Student: Near its glycine-rich tail, the target displays a phenylalanine just a serine away from another. What is this protein, and what faces it?

Tutor: It is the thiamine biosynthesis protein ThiS from Anaerococcus, facing an antibody Fv. All structures and binding effects here are computed predictions, with no experimental measurements behind them.

Student: The target sequence is: MVLINGKEVKIKNEISLYEFLKENKFDPHFVAVEVNQELVKRENFKNFLVKDGYKVEVFSFVGGG

The starting antibody is: VH: QVQLVQSGAEVKKPGSSVKVSCKASGGSSSLDGASWVRQAPGQGLEWMGWIIPRFRMDNYAQKFQGRVIITADESSNTAYMELNSLKSEDTAVYYCAKAGLSTERGGQKYLYGIPEIWGQGTMVTVSS VL: DIVLTQTPLSLPVSLGDQASISCRSSQSLLNSLGEYDLHWYLQKPGQSPKLLIYKASNRASGVPDRFSGSGSGTDFTLKISRVEAEDLGVYFCSQDLVYHITTFGAGTKLELK

Modelled complex:
């Protein structure tokens, strides 16, 4: 189980943070993300692996463009 | 209640630089994010940029790209605005304003952008 | 940049008058949450700006209920039901829709006749 903004979600295998965000209906281009209270820079989203037991906090920009 | 206290007034020559500080204090005195806005004498408000140190994010008005550097020191709850290559047109009062982090709505977290708390302003005069 | 056009630029009033200030945006200010990223500030002489209204219609903490904001899309209005002396000064609308890139209207000076 992985926590995303306090909500439990299942992952079968380790998955990139980029794909994890898309699966959970976030746009990876418009977010800031902390995993286990550590910032993950957006250029690293595709290389950062989300693993069972991780706590992911996603902060979205609110905007029209 | 949080207060923003800015460094004192400065008189500068054209071509020099100025660095204005903005320290958050009082209450829970975390500086989550800061915006910088200036106002030339008798003129309106002009946004310069913002910084959110927690996320290592910043943004600048296009007019100031390449001349302004906004930084923050989270350990001292202080933000800085440095404006380079000063011209007489840069004579203005420079304000910092606290831009906070998001609040949760509907199970989602959002980046905060609306400044509510403003510093007292710092007059920068550029004259030869 | 998103341009905000305020009208009028100067608004002479008597105390107790109603006052109405318009802000028009060059594009819709509707955000992804269905709110409008249009805000109002008052700057009294010699003071820093103070937030009055955020997201078109929400009064900031401590703002009297004689202040109200309304509007949608590109057209927004700030109203003061009964002008008091402490309401005099310059009113600015602002927007921060795209990545909190902020622009301001030119201001409306509320002043005694």
């Amino acid at each position: 189980m992985v926590l995303i903004n306090g909500k439990e979600v299942k992952i079968k295998n380790e998955i990139s943070l980029y794909e994890f965000l898309k699966e959970n209906k976030f746009d990876p281009h418009f977010v800031a993300v902390e995993v286990n209270q550590e910032l993950v820079k957006r250029e690293n989203f595709k290389n950062f692996l989300v693993k069972d037991g991780y706590k992911v906090e996603v902060f979205s920009f609110v905007g029209g463009g | 209640q949080v207060q923003l206290v800015q460094s004192g007034a400065e008189v500068k020559k054209p071509g020099s630089s100025v660095k204005v500080s903005c320290k958050a204090s009082g209450g829970s005195s975390s500086l989550d994010g800061a915006s910088w806005v200036r106002q030339a004498p008798g003129q309106g408000l002009e946004w310069m940029g913002w910084i959110i140190p927690r996320f290592r994010m910043d943004n600048y008005a296009q007019k100031f790209q390449g001349r302004v550097i906004i930084t923050a020191d989270e350990s001292s709850n202080t933000a800085y605005m440095e404006l380079n290559s000063l011209k007489s047109e840069d004579t203005a009062v420079y304000y910092c304003a606290k831009a906070g982090l998001s609040t949760e709505r509907g199970g989602q977290k959002y980046l905060y952008g609306i400044p509510e708390i403003w510093g007292q302003g710092t007059m920068v005069t550029v004259s030869s | 940049d998103i341009v905000l056009t305020q009208t009028p630029l100067s608004l002479p009033v008597s105390l107790g008058d109603q006052a109405s200030i318009s802000c028009r945006s060059s594009q819709s200010l509707l955000n992804s949450l269905g709110e409008y990223d249009l805000h109002w500030y008052l700057q009294k002489p010699g003071q820093s700006p103070k937030l009055l209204i955020y997201k078109a219609s929400n009064r900031a903490s401590g703002v009297p209920d004689r202040f109200s904001g309304s509007g949608s899309g590109t057209d927004f209005t700030l109203k003061i039901s009964r002008v008091e002396a402490e309401d005099l000064g310059v009113y600015f609308c602002s927007q921060d829709l795209v990545y909190h890139i902020t622009t301001f209207g030119a201001g409306t000076k509320l002043e005694l006749k």

Tutor: H: and L: mark its heavy and light chains, each numbered sequentially. Unprefixed residues belong to the target.

Student: The first trial is H:R54→N + L:Y99→V. The CDR-H2 arginine forms a salt bridge with E34, and the CDR-L3 tyrosine lies against F30 and F61. My budget only covers improvements. Does this qualify?

Tutor: It doesn't; predicted binding falls sharply, and no reliable pose emerges. Losing the charge, the ring or both could be responsible.

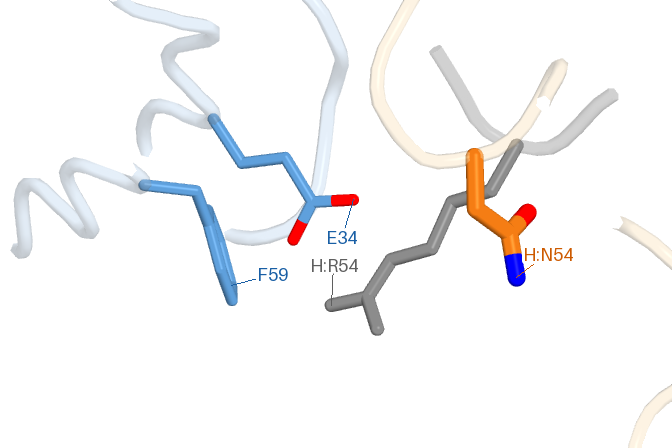
H:R54→N overlaid on the earlier pose near E34 and F59, with old side chain gray, new orange and target residues blue. Only one of the repeated predictions is pictured each time, with dashes for its possible hydrogen bonds; the text follows the consensus of the predictions, so the two can differ.

Student: L:L97 rests against the tail's G63 and G64. Your verdict on L:L97→F: tighter, looser or the same?

Tutor: About the same, by prediction. Phenylalanine keeps both contacts and adds a backbone hydrogen bond with G64, without evident benefit.

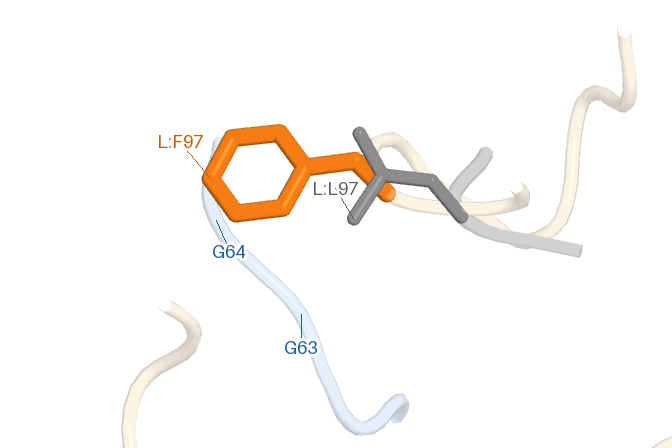
L:L97→F beside G63 and G64.

Student: In CDR-H3, H:S102 grazes F59, while L:H100 contacts F61. Should I worry that H:S102→I + L:H100→L wrecks binding?

Tutor: No, it should enhance it, and both substitutions carry forward. Isoleucine packs against F59 and leucine against F61, while H:Q108 gains a hydrogen bond to N5. Nonpolar side chains plausibly suit those rings, though neither earns separate credit.

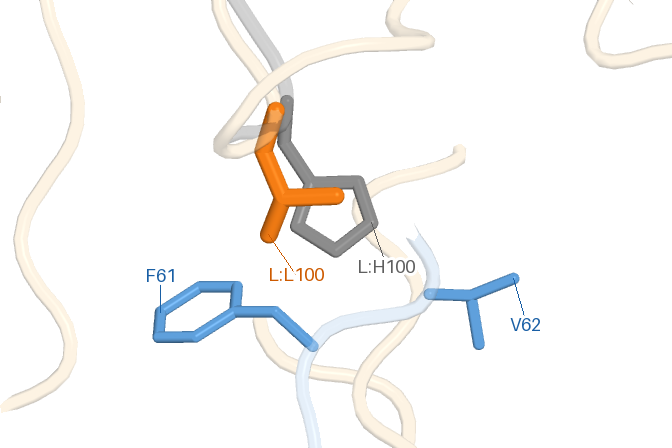
L:H100→L beside F61 and V62.

Student: H:R54 now touches F59 as well as E34, and H:Y110 lies along S60 and V62. Should I prioritize H:R54→A + H:Y110→D?

Tutor: No, expected binding drops steeply, with no dependable pose. The pair removes a salt bridge and puts a charge near nonpolar V62; either might hurt.

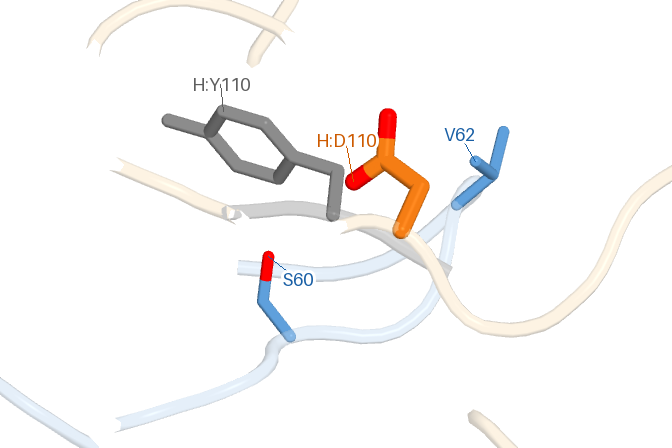
H:Y110→D near S60 and V62.

Student: H:F55 covers A32, L39 and F59. Is H:F55→M an upgrade or a downgrade?

Tutor: A large predicted downgrade. Methionine reaches A32, E34 and F59 but misses L39, and H:M57 loses A32. A broad, rigid ring probably fills this patch better than a flexible chain.

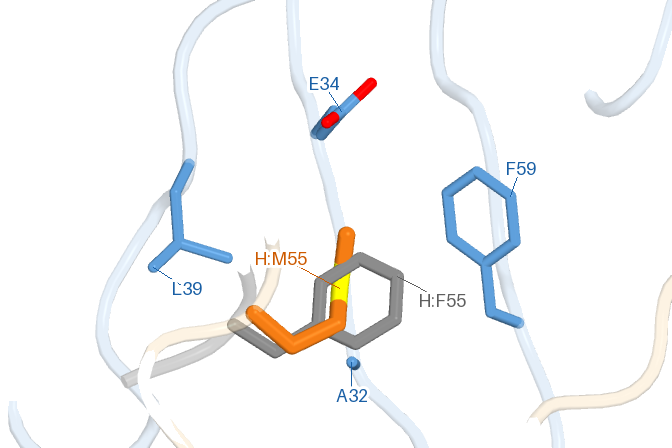
H:F55→M among A32, E34, L39 and F59.

Student: H:L111 touches F59 and F61, and its backbone hydrogen-bonds with that of S60. Does H:L111→P earn a place in my budget?

Tutor: It doesn't; modelled binding goes far down. Proline contacts all three residues, but the hydrogen bond disappears. Lacking an amide hydrogen, it probably cannot pair with this target strand.

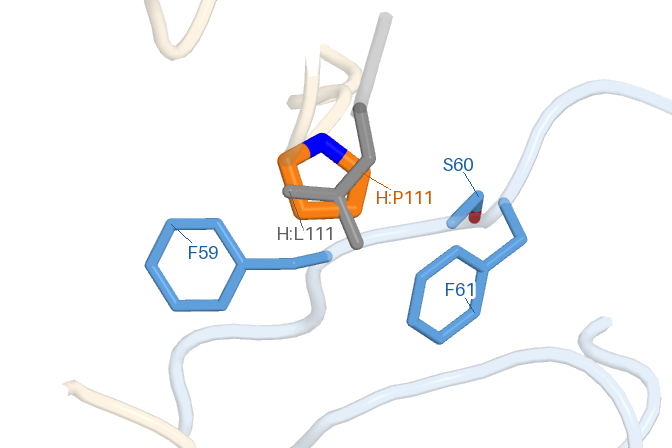
H:L111→P against F59, S60 and F61.

Student: In CDR-L1, L:S32 makes a backbone hydrogen bond with G63. What is the verdict on L:S32→F?

Tutor: Tighter, as predicted, so it joins the best design so far. The ring meets F30, V62 and G63, and the backbone bond shifts to V62. Covering more nonpolar surface may explain the gain.

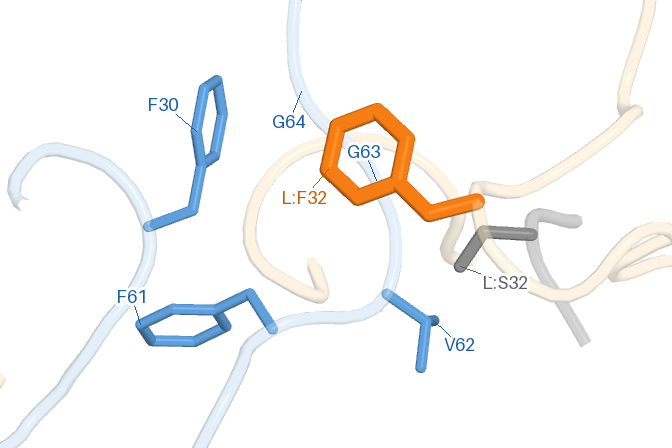
L:S32→F with F30, F61, V62, G63 and G64.

Student: Consider H:R54→K + H:Q108→M + H:L111→M + L:V98→H. The originals contact, respectively, E34 and F59; F26; S60 and F61; and G64 and G65. Should I be worried?

Tutor: Yes, binding is predicted to worsen greatly. Lysine keeps the salt bridge but loses F59, and histidine retains only G64. H:M108 still meets F26, and H:M111 adds A32 and F59. No single culprit can be identified.

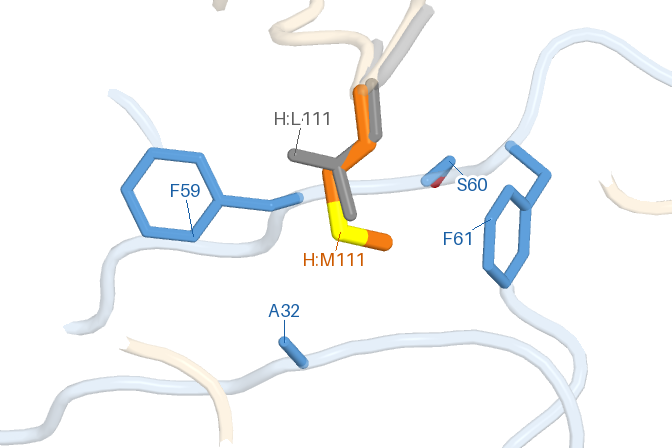
H:L111→M with A32, F59, S60 and F61.

Student: H:L111 still holds S60 and F61, while L:L97 now only brushes G63 and G64. Does H:L111→I + L:L97→F deserve priority?

Tutor: Yes, computed binding rises, and both are kept. Isoleucine spans F59 through F61, preserving the backbone bond, while phenylalanine contacts both glycines and hydrogen-bonds with G64. Isoleucine's liking for strand conformations may help. L:L97→F alone was neutral earlier, but in a different background.

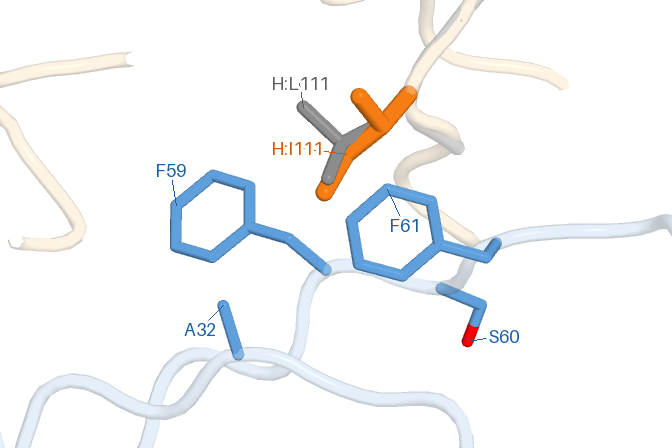
H:L111→I with A32, F59, S60 and F61.

Student: H:F55 sits on A32, L39 and F59, and H:I111 on F59 through F61. Is H:F55→H + H:I111→T an upgrade?

Tutor: A severe downgrade in the prediction, leaving no trustworthy pose. Both replacements roughly preserve shape but add polarity, which these greasy surfaces probably tolerate poorly.

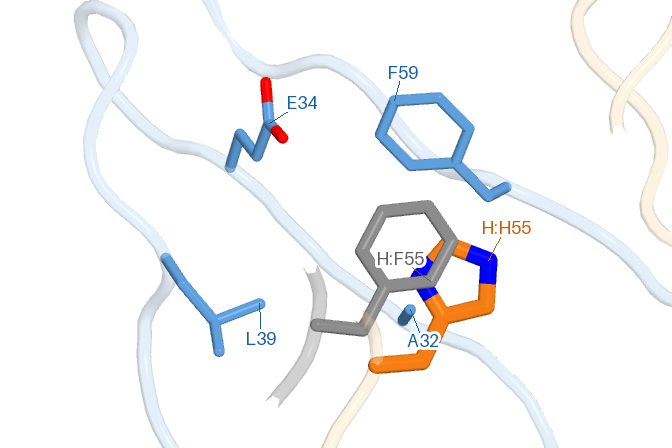
H:F55→H near A32, E34, L39 and F59.

Student: Take H:R54→A + H:F55→I + H:R56→V + L:F32→H. The first two cover the E34 and F59 area, H:R56 touches L39 near the like-charged K41, and L:F32 holds V62. Does this qualify for my budget?

Tutor: It doesn't; predicted binding plunges. The salt bridge vanishes, isoleucine keeps only F59, and valine scarcely reaches L39. Histidine meets F30 and hydrogen-bonds to G65's backbone, but new tail contacts apparently cannot offset a stripped-down CDR-H2.

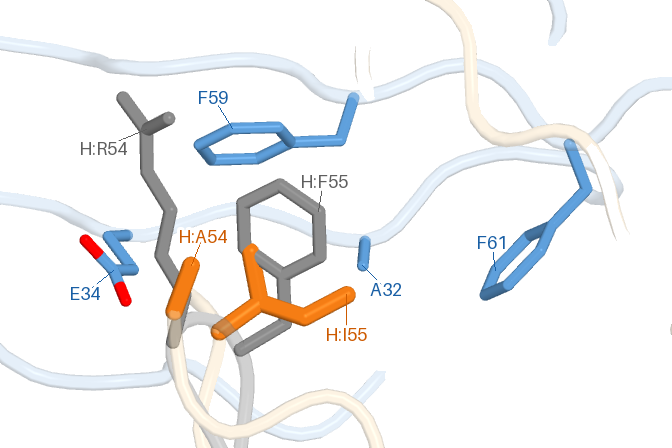
H:F55→I and H:R54→A near A32, E34, F59 and F61, with the old binder overlaid on the new pose.

Student: H:D32, in CDR-H1, has no persistent target contact. Tighter, looser or the same with H:D32→F?

Tutor: Much the same, as modelled. The ring finds no lasting partner either, presumably being too far away.

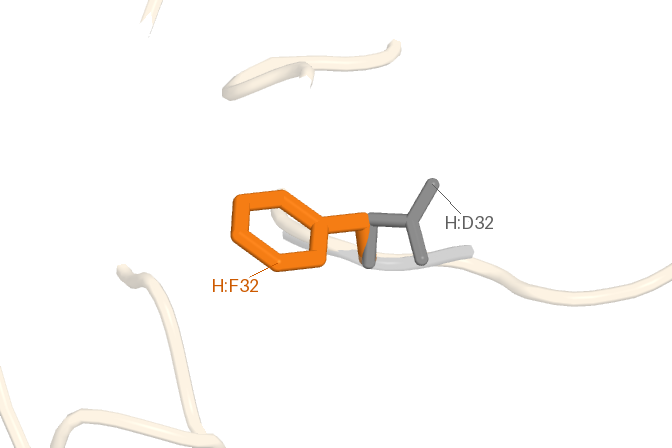
H:D32→F, with no target residue close enough to draw.

Student: L:F32 touches V62 and shares a backbone hydrogen bond with it. Could L:F32→L wreck binding?

Tutor: No, it seems to leave predicted binding alone. Leucine preserves both interactions, suggesting that aromaticity is dispensable here. Phenylalanine stays.

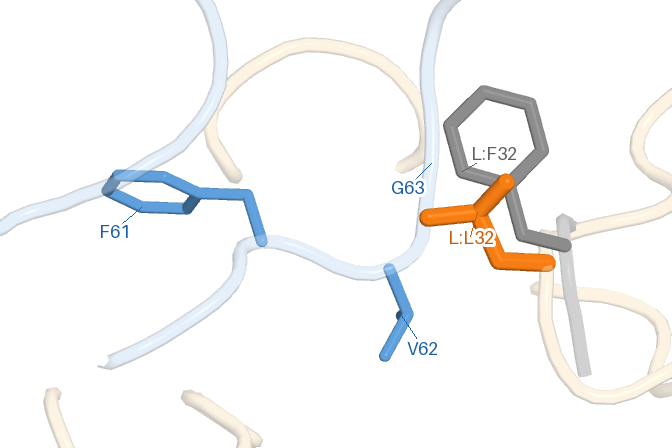
L:F32→L beside F61, V62 and G63.

Student: Should I prioritize H:R54→K + H:R56→E + H:I102→A + H:E104→K? H:R54 engages E34 and F59, H:R56 touches L39 near K41, H:I102 contacts F59, and H:E104 has no regular partner.

Tutor: No, expected binding falls. Glutamate gains a salt bridge with K41, H:K54 keeps the one with E34, and H:K104 stays unengaged. However, positions H:54 and H:102 both lose F59, which may outweigh the improved charge pairing.

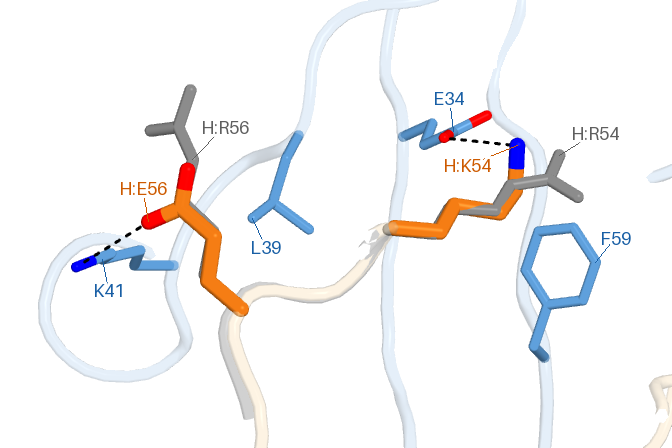
H:R56→E and H:R54→K with E34, L39, K41 and F59.

Student: Both H:R54 and H:I102 lean on F59, the arginine also pairing with E34. Upgrade or downgrade for H:R54→G + H:I102→V?

Tutor: A big computed downgrade. Valine retains F59, but glycine makes no lasting contact and H:F55 loses L39. That points toward the missing arginine, without isolating it.

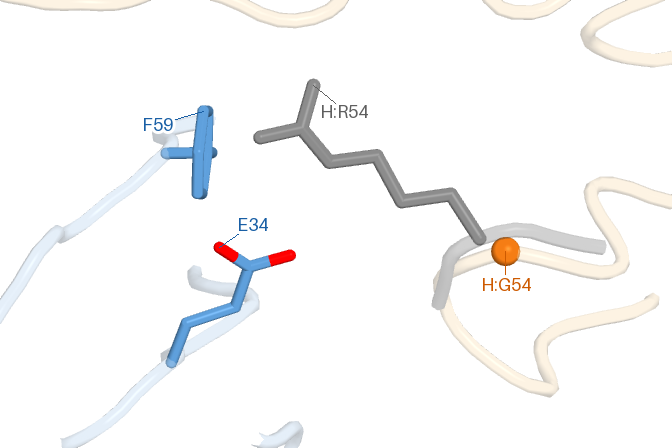
H:R54→G near E34 and F59.

Student: H:I102 rests on F59, and H:G107 skims N5. Is H:I102→R + H:G107→R worth my budget?

Tutor: It isn't; predicted binding goes down. H:R107 touches N5 and K7 and forms a backbone hydrogen bond to N5, but H:R102 leaves F59, and H:Q108 loses N5 and F26. The new contacts seemingly repay less than those surrendered.

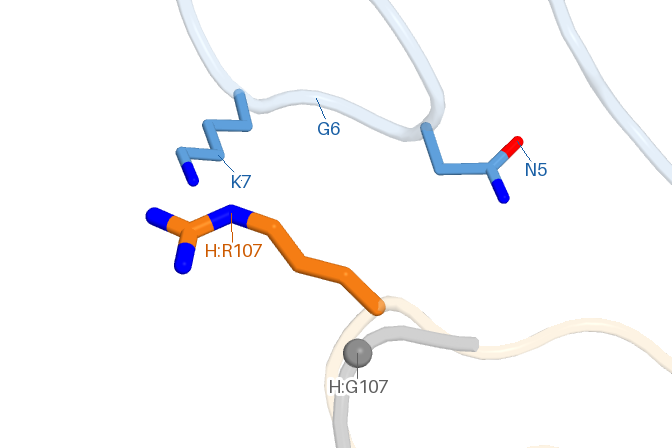
H:G107→R beside N5, G6 and K7.

Student: H:I111 lies across F59 through F61, backbone-bonded to S60. Your verdict on H:I111→K?

Tutor: Far looser, by prediction, with no convincing pose. Burying a charge between two phenylalanines is probably too costly.

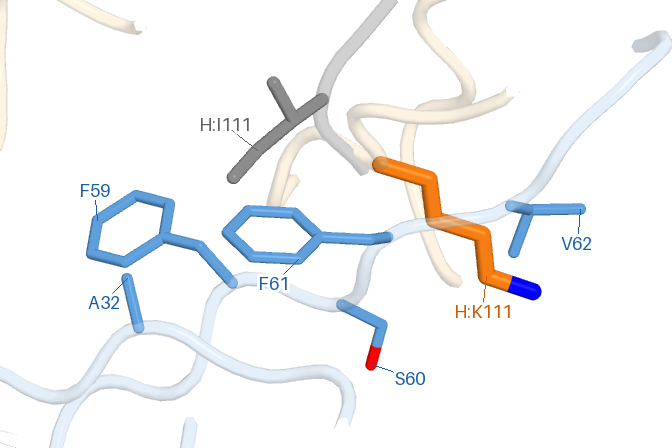
H:I111→K near A32, F59, S60, F61 and V62.

Student: What about H:G100→P + H:P115→L + L:D37→S + L:V98→S? Neither heavy-chain residue contacts the target consistently, L:D37 grazes G63, and L:V98 touches G64. Should I worry?

Tutor: No, binding should improve, and all four are retained. The new heavy-chain residues remain out of contact, while the serines merely brush V62 and G64. Elsewhere, H:W50 and H:I52 gain F61 and H:F55 gains E34, though L:F32 loses V62. The substituted residues' contacts don't explain the result; loop reshaping is one possibility.

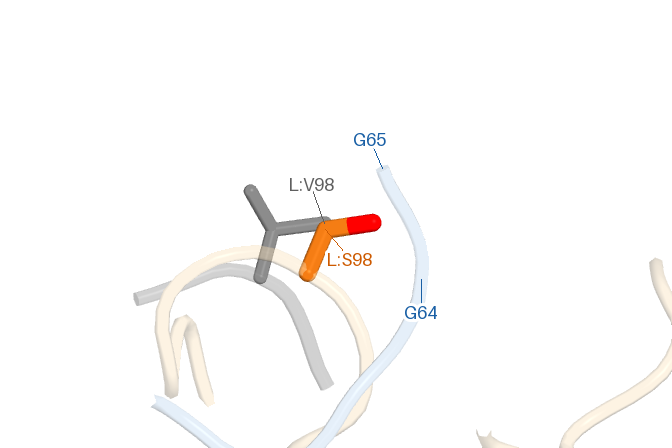
L:V98→S beside G64 and G65.

Student: Which design is best overall?

Tutor: That one, with a confidently modelled interface and far better predicted binding than the start. Its sequence is: VH: QVQLVQSGAEVKKPGSSVKVSCKASGGSSSLDGASWVRQAPGQGLEWMGWIIPRFRMDNYAQKFQGRVIITADESSNTAYMELNSLKSEDTAVYYCAKAPLITERGGQKYIYGILEIWGQGTMVTVSS VL: DIVLTQTPLSLPVSLGDQASISCRSSQSLLNFLGEYSLHWYLQKPGQSPKLLIYKASNRASGVPDRFSGSGSGTDFTLKISRVEAEDLGVYFCSQDFSYLITTFGAGTKLELK

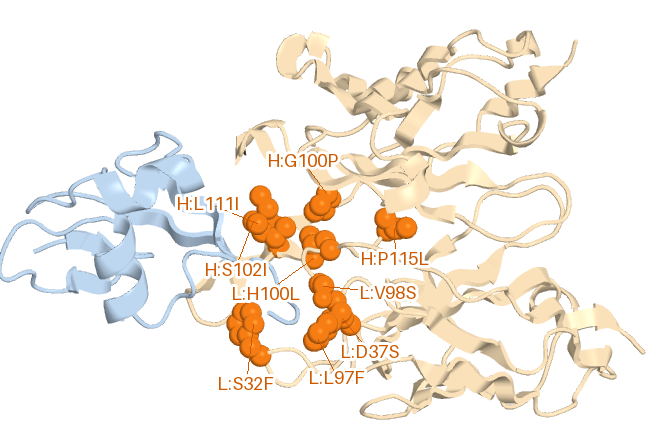
The final complex, target pale blue and binder pale orange, with side chains differing from the start as orange spheres.

Student: So what does this target want from a binder?

Tutor: The predictions favor nonpolar cover for F59 and F61, plus backbone pairing with S60. That means an aliphatic residue such as isoleucine at H:111, phenylalanine at H:55 spanning A32, L39 and F59, and hydrophobic support from H:I102 and L:L100. They also favor arginine at H:54, reaching both E34 and F59; every variant replacing it fares worse, although all carry other substitutions.

H:K109 pairing with E57, H:Y110 against V62, L:Y99 against F30 and R42, and L:F97 along the glycine tail complete the modelled grip. At L:32, phenylalanine and leucine do similarly well. The predictions argue against proline or lysine at H:111, giving up the H:F55 ring, and trading F59 coverage for charged contacts at the rim.